A nanobody against a GIY-YIG domain-containing protein

Let's begin with a tyrosine. It sits on a helix of our target, a GIY-YIG domain-containing protein from Candidatus Magasanikbacteria, and all three CDR loops of our starting nanobody touch it. Every structure and binding outcome here is computed, not measured.

Our target: MSEKNILYILQSLSHKDKFYVGITNRENERIDEHNRGQTISTKKYRPWKVIYTEEFENKSESMKREKYLKSINGYKERLEIIEKNKTK

Our starting binder: QVQLQESGGGLVQPGGSLRLSCTASESISSFLAVGWYRQISGKERELVARIHMDDNSTDYSDSVKGRFTITRDNTKNTVYLQMNSLKRGDTAVYYCNAYTTEGEDYVFIWGQGTQVTVSS

The two are predicted to dock like this:
Amino acid sequence: MSEKNILYILQSLSHKDKFYVGITNRENERIDEHNRGQTISTKKYRPWKVIYTEEFENKSESMKREKYLKSINGYKERLEIIEKNKTK
Amino acid sequence: QVQLQESGGGLVQPGGSLRLSCTASESISSFLAVGWYRQISGKERELVARIHMDDNSTDYSDSVKGRFTITRDNTKNTVYLQMNSLKRGDTAVYYCNAYTTEGEDYVFIWGQGTQVTVSS
């Protein structure tokens, strides 16, 4: 089974100003896990929707992208992505 | 928990100036960015200006470049928007905004807004 390597950004439907960045190899299953409350960090602002995705050839590249976007060097790009894709 | 308090709005003639202030209930250096958005009647809220806390770099919308200046004063936990050469099209509710983290989440925090009216 080929591995999908996806970076995603979520926006809370209940708190439209809350966002989360993650990676997954199965987008639909991972989003369902967030919305069932199986991730402590996203549980309190359920439900969530995906506003942005990037695909990668391998897990190492998706992990590098996630680390970059979560870092002080990459947050300006993360903010730009959120601004362009969020529900206003 | 974090609160943003705007002030400085009002009525001004075209060509006039106003300075908006946004005072945070916590240290502004703990945020990633602080800025101003505005909502022109009948339009969606739009970015006006933003200052990034790590390096003081700034973003301005094209419609305000050269006329508006964003600055910070960490000792007063305040970010200022100096608005010069005001035009009737600048009439809007101006909102202070902070971008920060809450746990692992990325969060926008909003003030209540302050009205700026440019009218002759």

Numbering runs sequentially along each chain, without an antibody scheme, making that tyrosine the target's Y75. Replacements are always in the binder, and each design builds on the current lead, initially the starting sequence.

Design 1. Carrying E102L/F108N in CDR3, the binder forms a far weaker predicted interaction than the current lead. E102 originally pairs with target K18 and hydrogen-bonds to Y45, while F108 lies against target F19, L79 and I82. No reliable pose emerges, but losing both a charge pair and a hydrophobic anchor is a plausible cause.

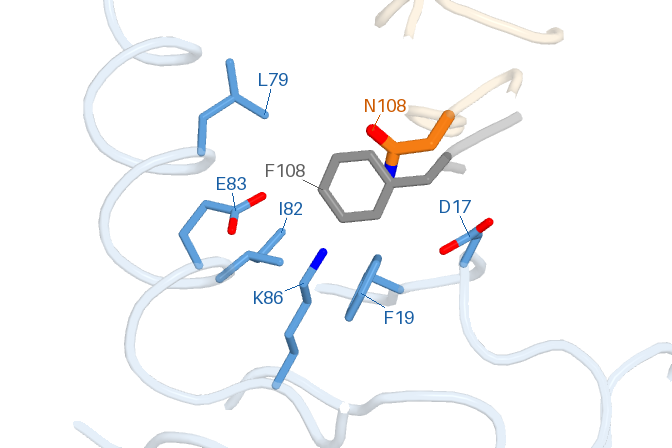
F108N near target D17, F19, L79 and I82, with the old side chain gray, the new one orange and target residues blue. Only one of the repeated predictions is pictured each time, with dashes for its possible hydrogen bonds; some don't hold up in repeat predictions, and the text doesn't count them.

Design 2. When E104D/V107F is introduced into CDR3, the modelled complex is weaker. In the lead, E104 hydrogen-bonds to target S41 and V107 rests on target K18. A shorter acid might fall short, or a ring might crowd, but the new pose is too uncertain to tell.

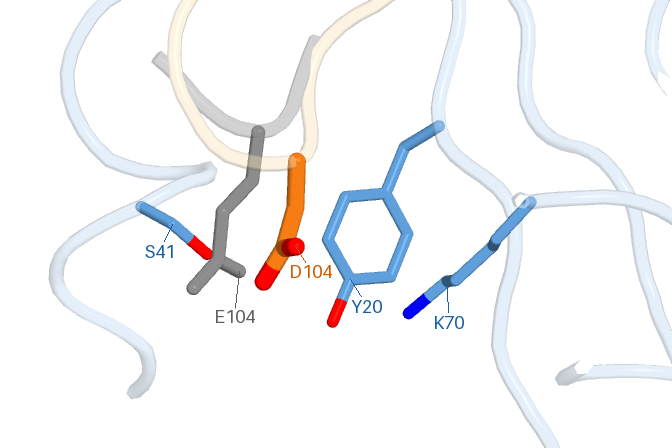
E104D with target Y20, S41 and K70.

Design 3. D105F/F108L, also in CDR3, is a large predicted gain for binding. Where D105 only grazes the surface, F105 settles against target Y20, T42, Y45 and W48. L108 keeps the backbone hydrogen bond to target D17 but gives up L79 and I82. Matching an aromatic patch with a ring probably helps, though neither replacement is tested alone. We carry both forward.

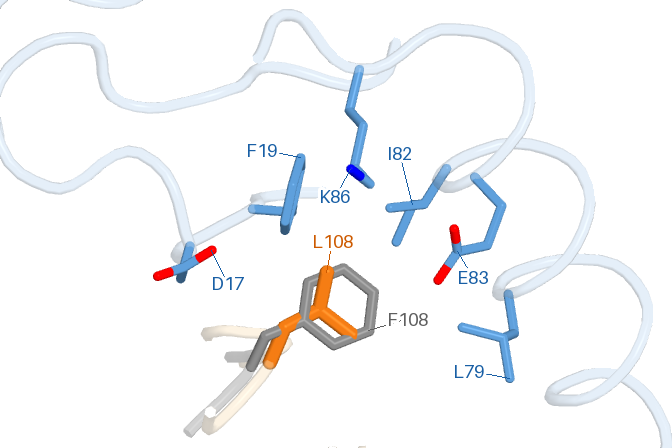
F108L with target D17, F19, I82 and K86.

Design 4. Relative to the current lead, L32V/H52Q makes a much poorer predicted binder. In CDR1, V32 loses the backbone hydrogen bond to target Y75. In CDR2, Q52 still bonds to that tyrosine but leaves target K76. Framework Y37 also releases target E83, suggesting a looser grip along the helix.

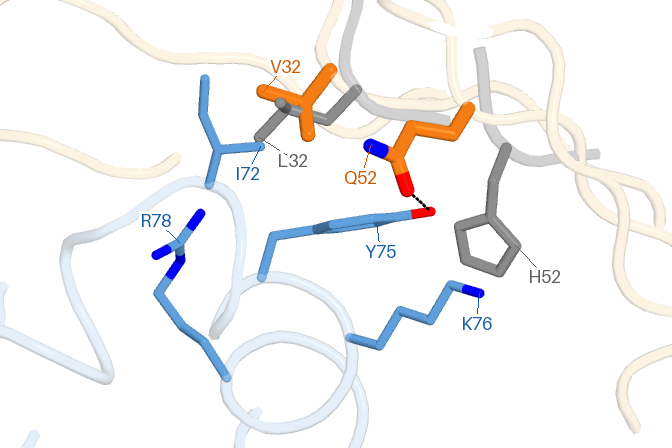
L32V/H52Q with target Y75 and K76.

Design 5. With A33L/Y106W, the binder is expected to hold far more weakly than the current lead. L33 in CDR1 reaches target Y75, and W106 in CDR3 adds target I9, L69, K70 and I82 to the tyrosine's partners. Yet the framework loses target E83 and K88, so perhaps the added bulk shifts the fit.

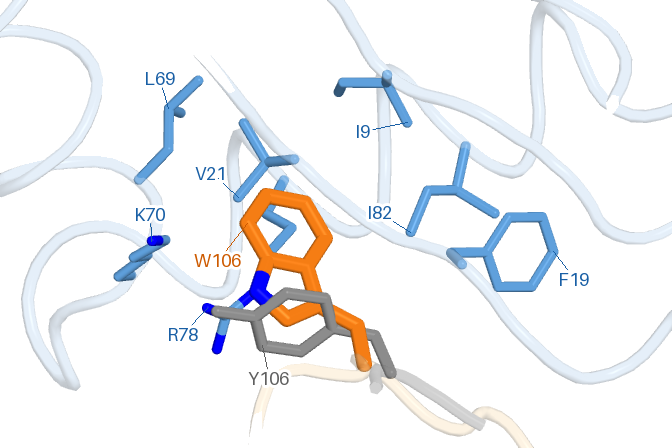
Y106W with target F19, V21, L69 and R78.

Design 6. When we introduce Y106K/V107I, the computed complex is much weaker. Y106 normally lies against target F19, V21 and R78, while V107 now makes little contact. We have no dependable pose, but lysine seems ill suited to a hydrophobic spot beside an arginine.

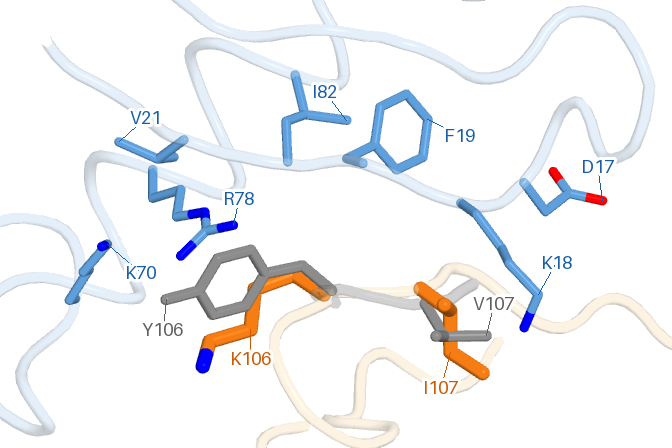
Y106K/V107I with target K18, F19, V21 and R78.

Design 7. H52F/L108N is a large predicted loss for binding. F52 stays against target Y75 and K76, without histidine's hydrogen bond. N108 keeps its backbone bond to target D17 but loses F19 and K86, suggesting that a small polar group cannot do leucine's job.

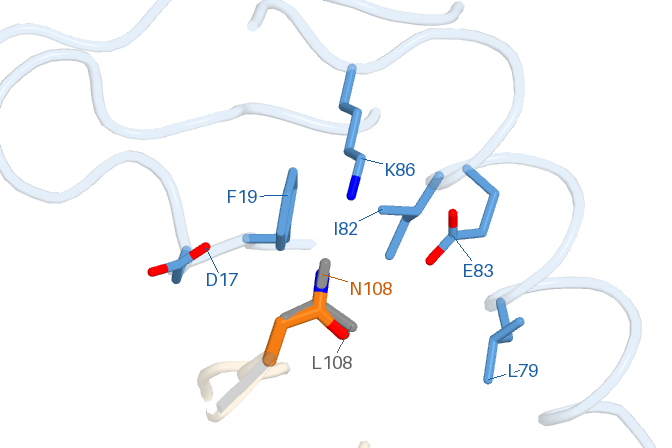
L108N with target D17, F19 and K86.

Design 8. Compared with the current lead, D54G/Y106I gives a far poorer binder in the model. G54 in CDR2 bonds to target Y75 through its backbone, and I106 trades target V21 for I82. The binder's H52 also loses its hydrogen bond to target Y75. A floppier loop or the missing ring could be responsible.

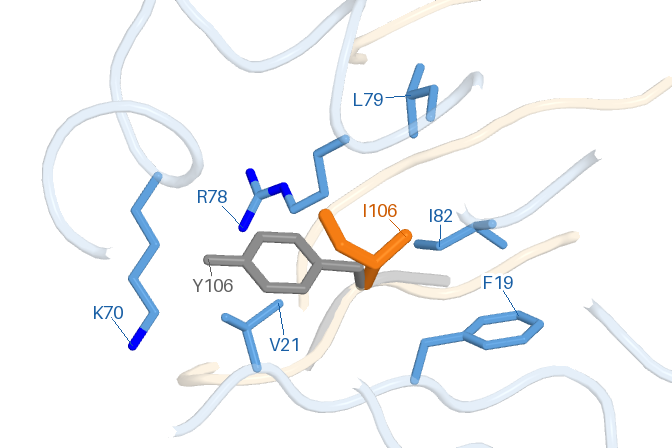
Y106I with target F19, V21, R78 and I82.

Design 9. Carrying Y99F/F105I in CDR3, the binder has a much weaker predicted hold than the current lead. F99 lacks the hydroxyl that bonds to target R78. I105 still touches the whole aromatic patch, though a branched chain may fit it less well. Either change could matter.

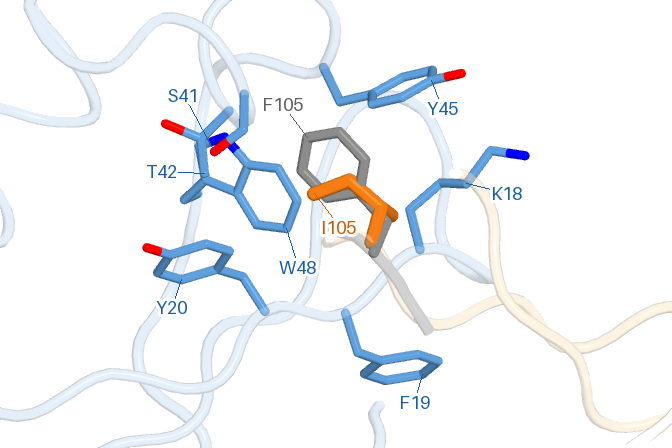
F105I with target Y20, T42, Y45 and W48.

Design 10. When M53L/V107K goes in, the modelled complex is far weaker. Position 53 in CDR2 only brushes target Y75, before and after. K107 puts a positive charge beside target K18, and framework W110 loses its hydrogen bond to target D17. Repulsion is a reasonable suspect.

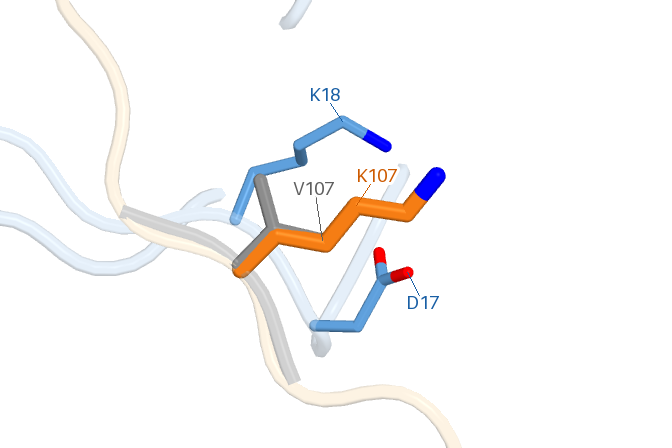
V107K with target D17 and K18.

Design 11. Y99F/V107T is computed to be a heavy loss for binding. T107 gains a hydrogen bond to target K18, while F99 again forfeits the one to target R78. That recurrence suggests the hydroxyl matters, without isolating it.

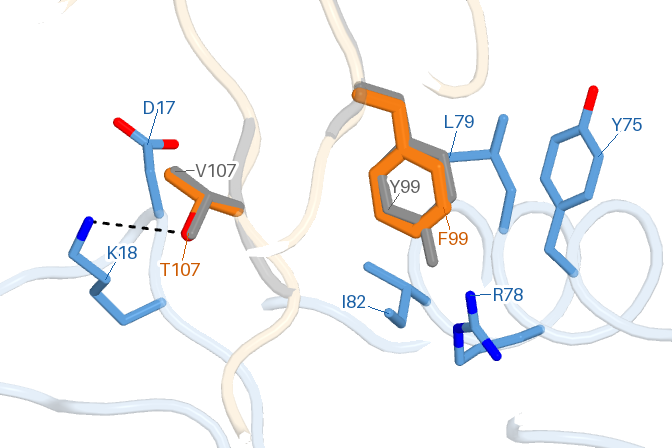
Y99F/V107T with target K18, Y75 and R78.

Design 12. Relative to the current lead, F31L/H52F makes a better predicted binder. Position 31 in CDR1 has no lasting target contact either way. F52 gives up a hydrogen bond but still covers target Y75 and K76, and binder D54 now leans on Y75 too. A less polar ring may suit that surface, or L31 may act indirectly; the contacts don't settle it. We keep both.

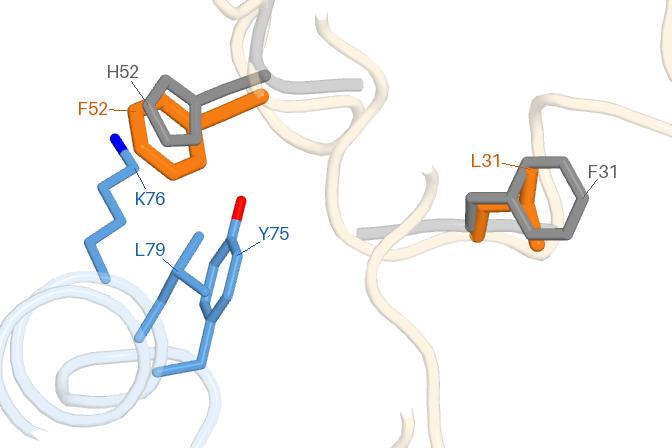
F31L/H52F with target Y75, K76 and L79.

Design 13. With D54E/Y106L, the predicted interaction is weaker than the current lead's. E54 still touches target I72 and Y75 but loses the hydrogen bond to Y75. L106 keeps its backbone bond while moving from target V21 and R78 to L79 and I82. Binder Y99 also loses its bond to target R78, so the disturbance seems to spread.

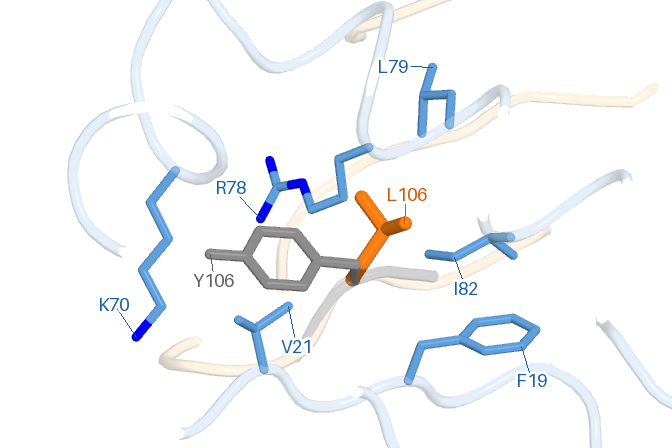
Y106L with target F19, V21, L79 and I82.

Design 14. When R50N/Y99V is introduced, the computed complex is far weaker. In the lead, R50 in CDR2 and Y99 both rest on target L79. Shorter side chains may leave it uncovered, and valine cannot supply the hydroxyl for target R78, but we lack a trustworthy pose.

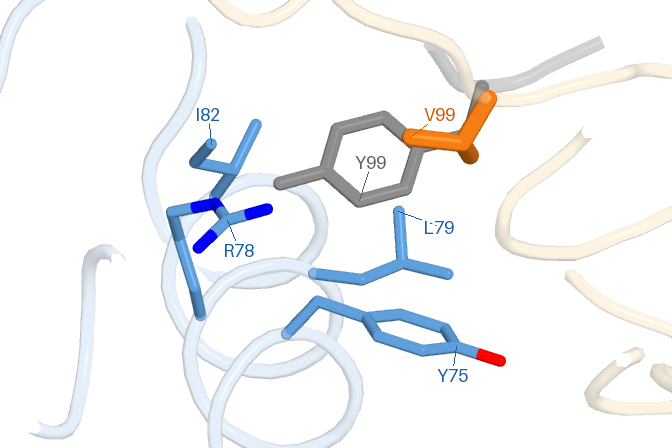
Y99V with target Y75, R78 and L79.

Design 15. F52H/L108N is a large loss for predicted binding. H52 regains its hydrogen bond to target Y75, and N108 finds one to target E83 while again leaving F19 and K86. Added polar bonds apparently don't repay the lost nonpolar contact.

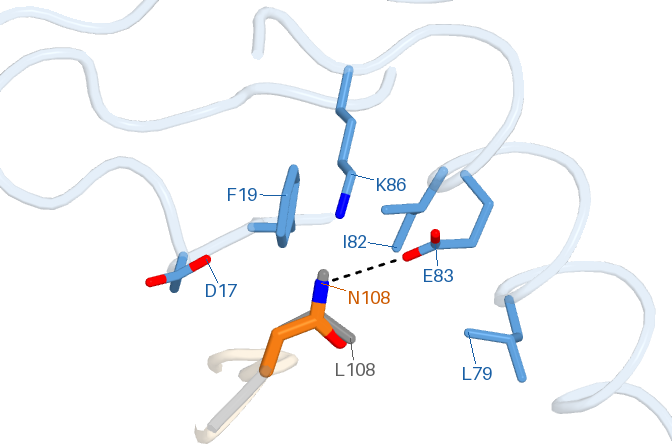
L108N with target F19, E83 and K86.

Design 16. Against the current lead, D54P/Y99F yields a poorer predicted binder. P54 stays on target I72 and Y75 without a hydrogen bond, and F99 touches target R78 without bonding to it. Binder L32 also loses its backbone bond to Y75, so a thinner polar network may be to blame.

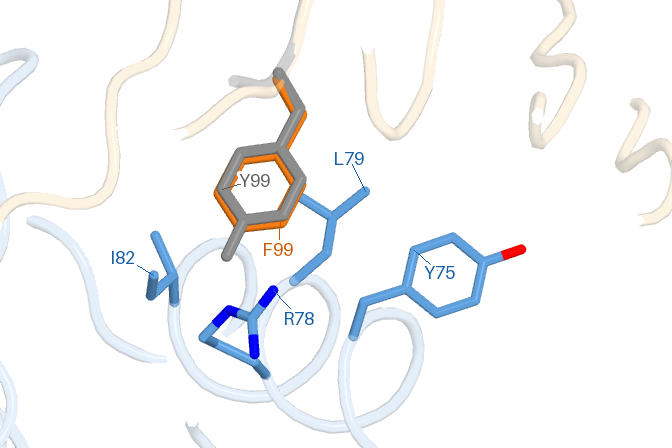
Y99F with target Y75, R78, L79 and I82.

Design 17. Carrying A33F/E102D, the binder is predicted to interact far more weakly than the current lead. F33 presses on target L79, which alanine only skims, and D102 preserves the salt bridge to target K18. But binder R50, D54 and W110 lose contacts with target L79, I72 and D17, respectively. Crowding by the new ring is one possible reading.

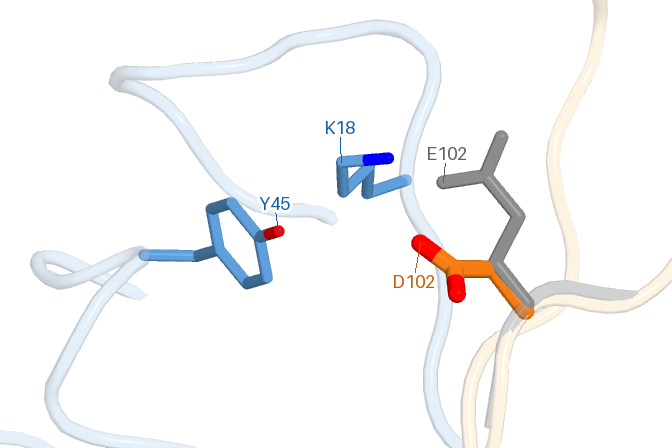
E102D with target K18 and Y45.

Design 18. When we make F52R/V107G, the modelled complex is much weaker. Arginine brings positive charge to a position facing target K76, and glycine may loosen CDR3 where valine hardly meets the target. With no settled pose, both ideas remain conjecture.

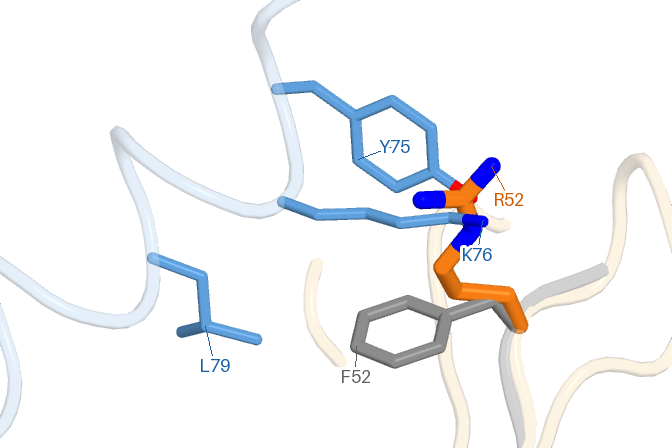
F52R laid onto the earlier design's pose, with target Y75, K76 and L79.

Design 19. Relative to the current lead, R50G/Y99I makes a far poorer predicted binder. Both original side chains cover target L79, and Y99 also bonds to target R78. The variant cannot be placed reliably, but it probably lacks the reach for these jobs.

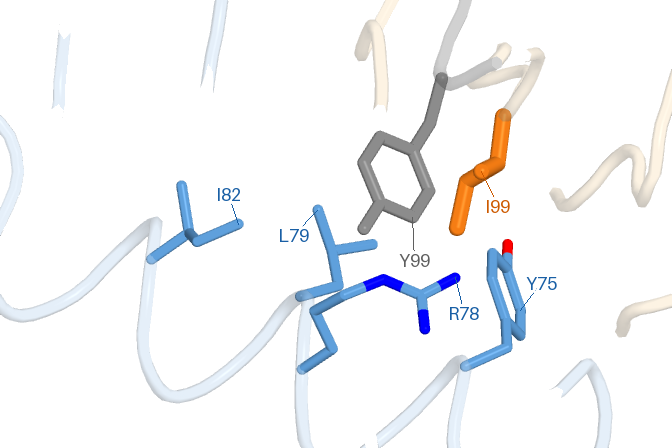
Y99I with target Y75, R78 and L79.

So our best overall is design 12, carrying F31L/H52F/D105F/F108L. It is predicted to bind far better than the start, with a confidently modelled interface.

Its sequence: QVQLQESGGGLVQPGGSLRLSCTASESISSLLAVGWYRQISGKERELVARIFMDDNSTDYSDSVKGRFTITRDNTKNTVYLQMNSLKRGDTAVYYCNAYTTEGEFYVLIWGQGTQVTVSS

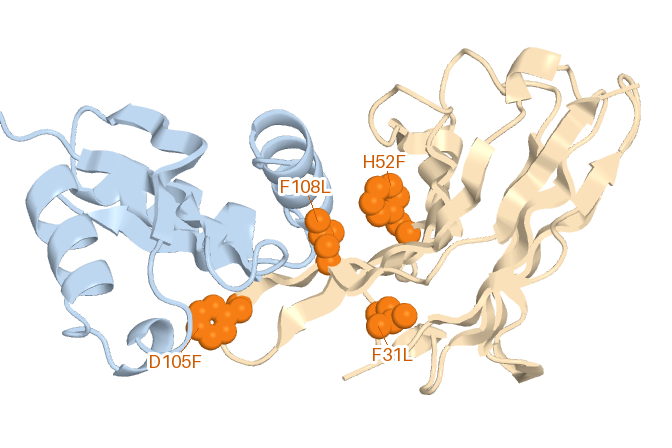
The final complex, with the target pale blue, the binder pale orange and side chains changed from the start as orange spheres.

What does this target want? Remembering that our replacements all come in pairs, the predictions favor a CDR3 whose backbone bonds to target F19 and D17 through positions 106 and 108. They favor phenylalanine at 105 against target Y20, Y45 and W48, tyrosine at 106, and a hydrophobic side chain such as leucine at 108. Along the target's helix, they favor the binder's Y99 with its hydroxyl, the long R50, and L32, F52 and D54 gathered around target Y75. Binder acids at 102 and 55 meet target K18 and K76.

The predictions argue against positive charge at binder positions 52, 106 and 107, asparagine at 108, bulk at 33, and shortening 50 and 99 together. And they don't reward a new contact for its own sake: several designs that gain one while giving up an established one are predicted to bind less well.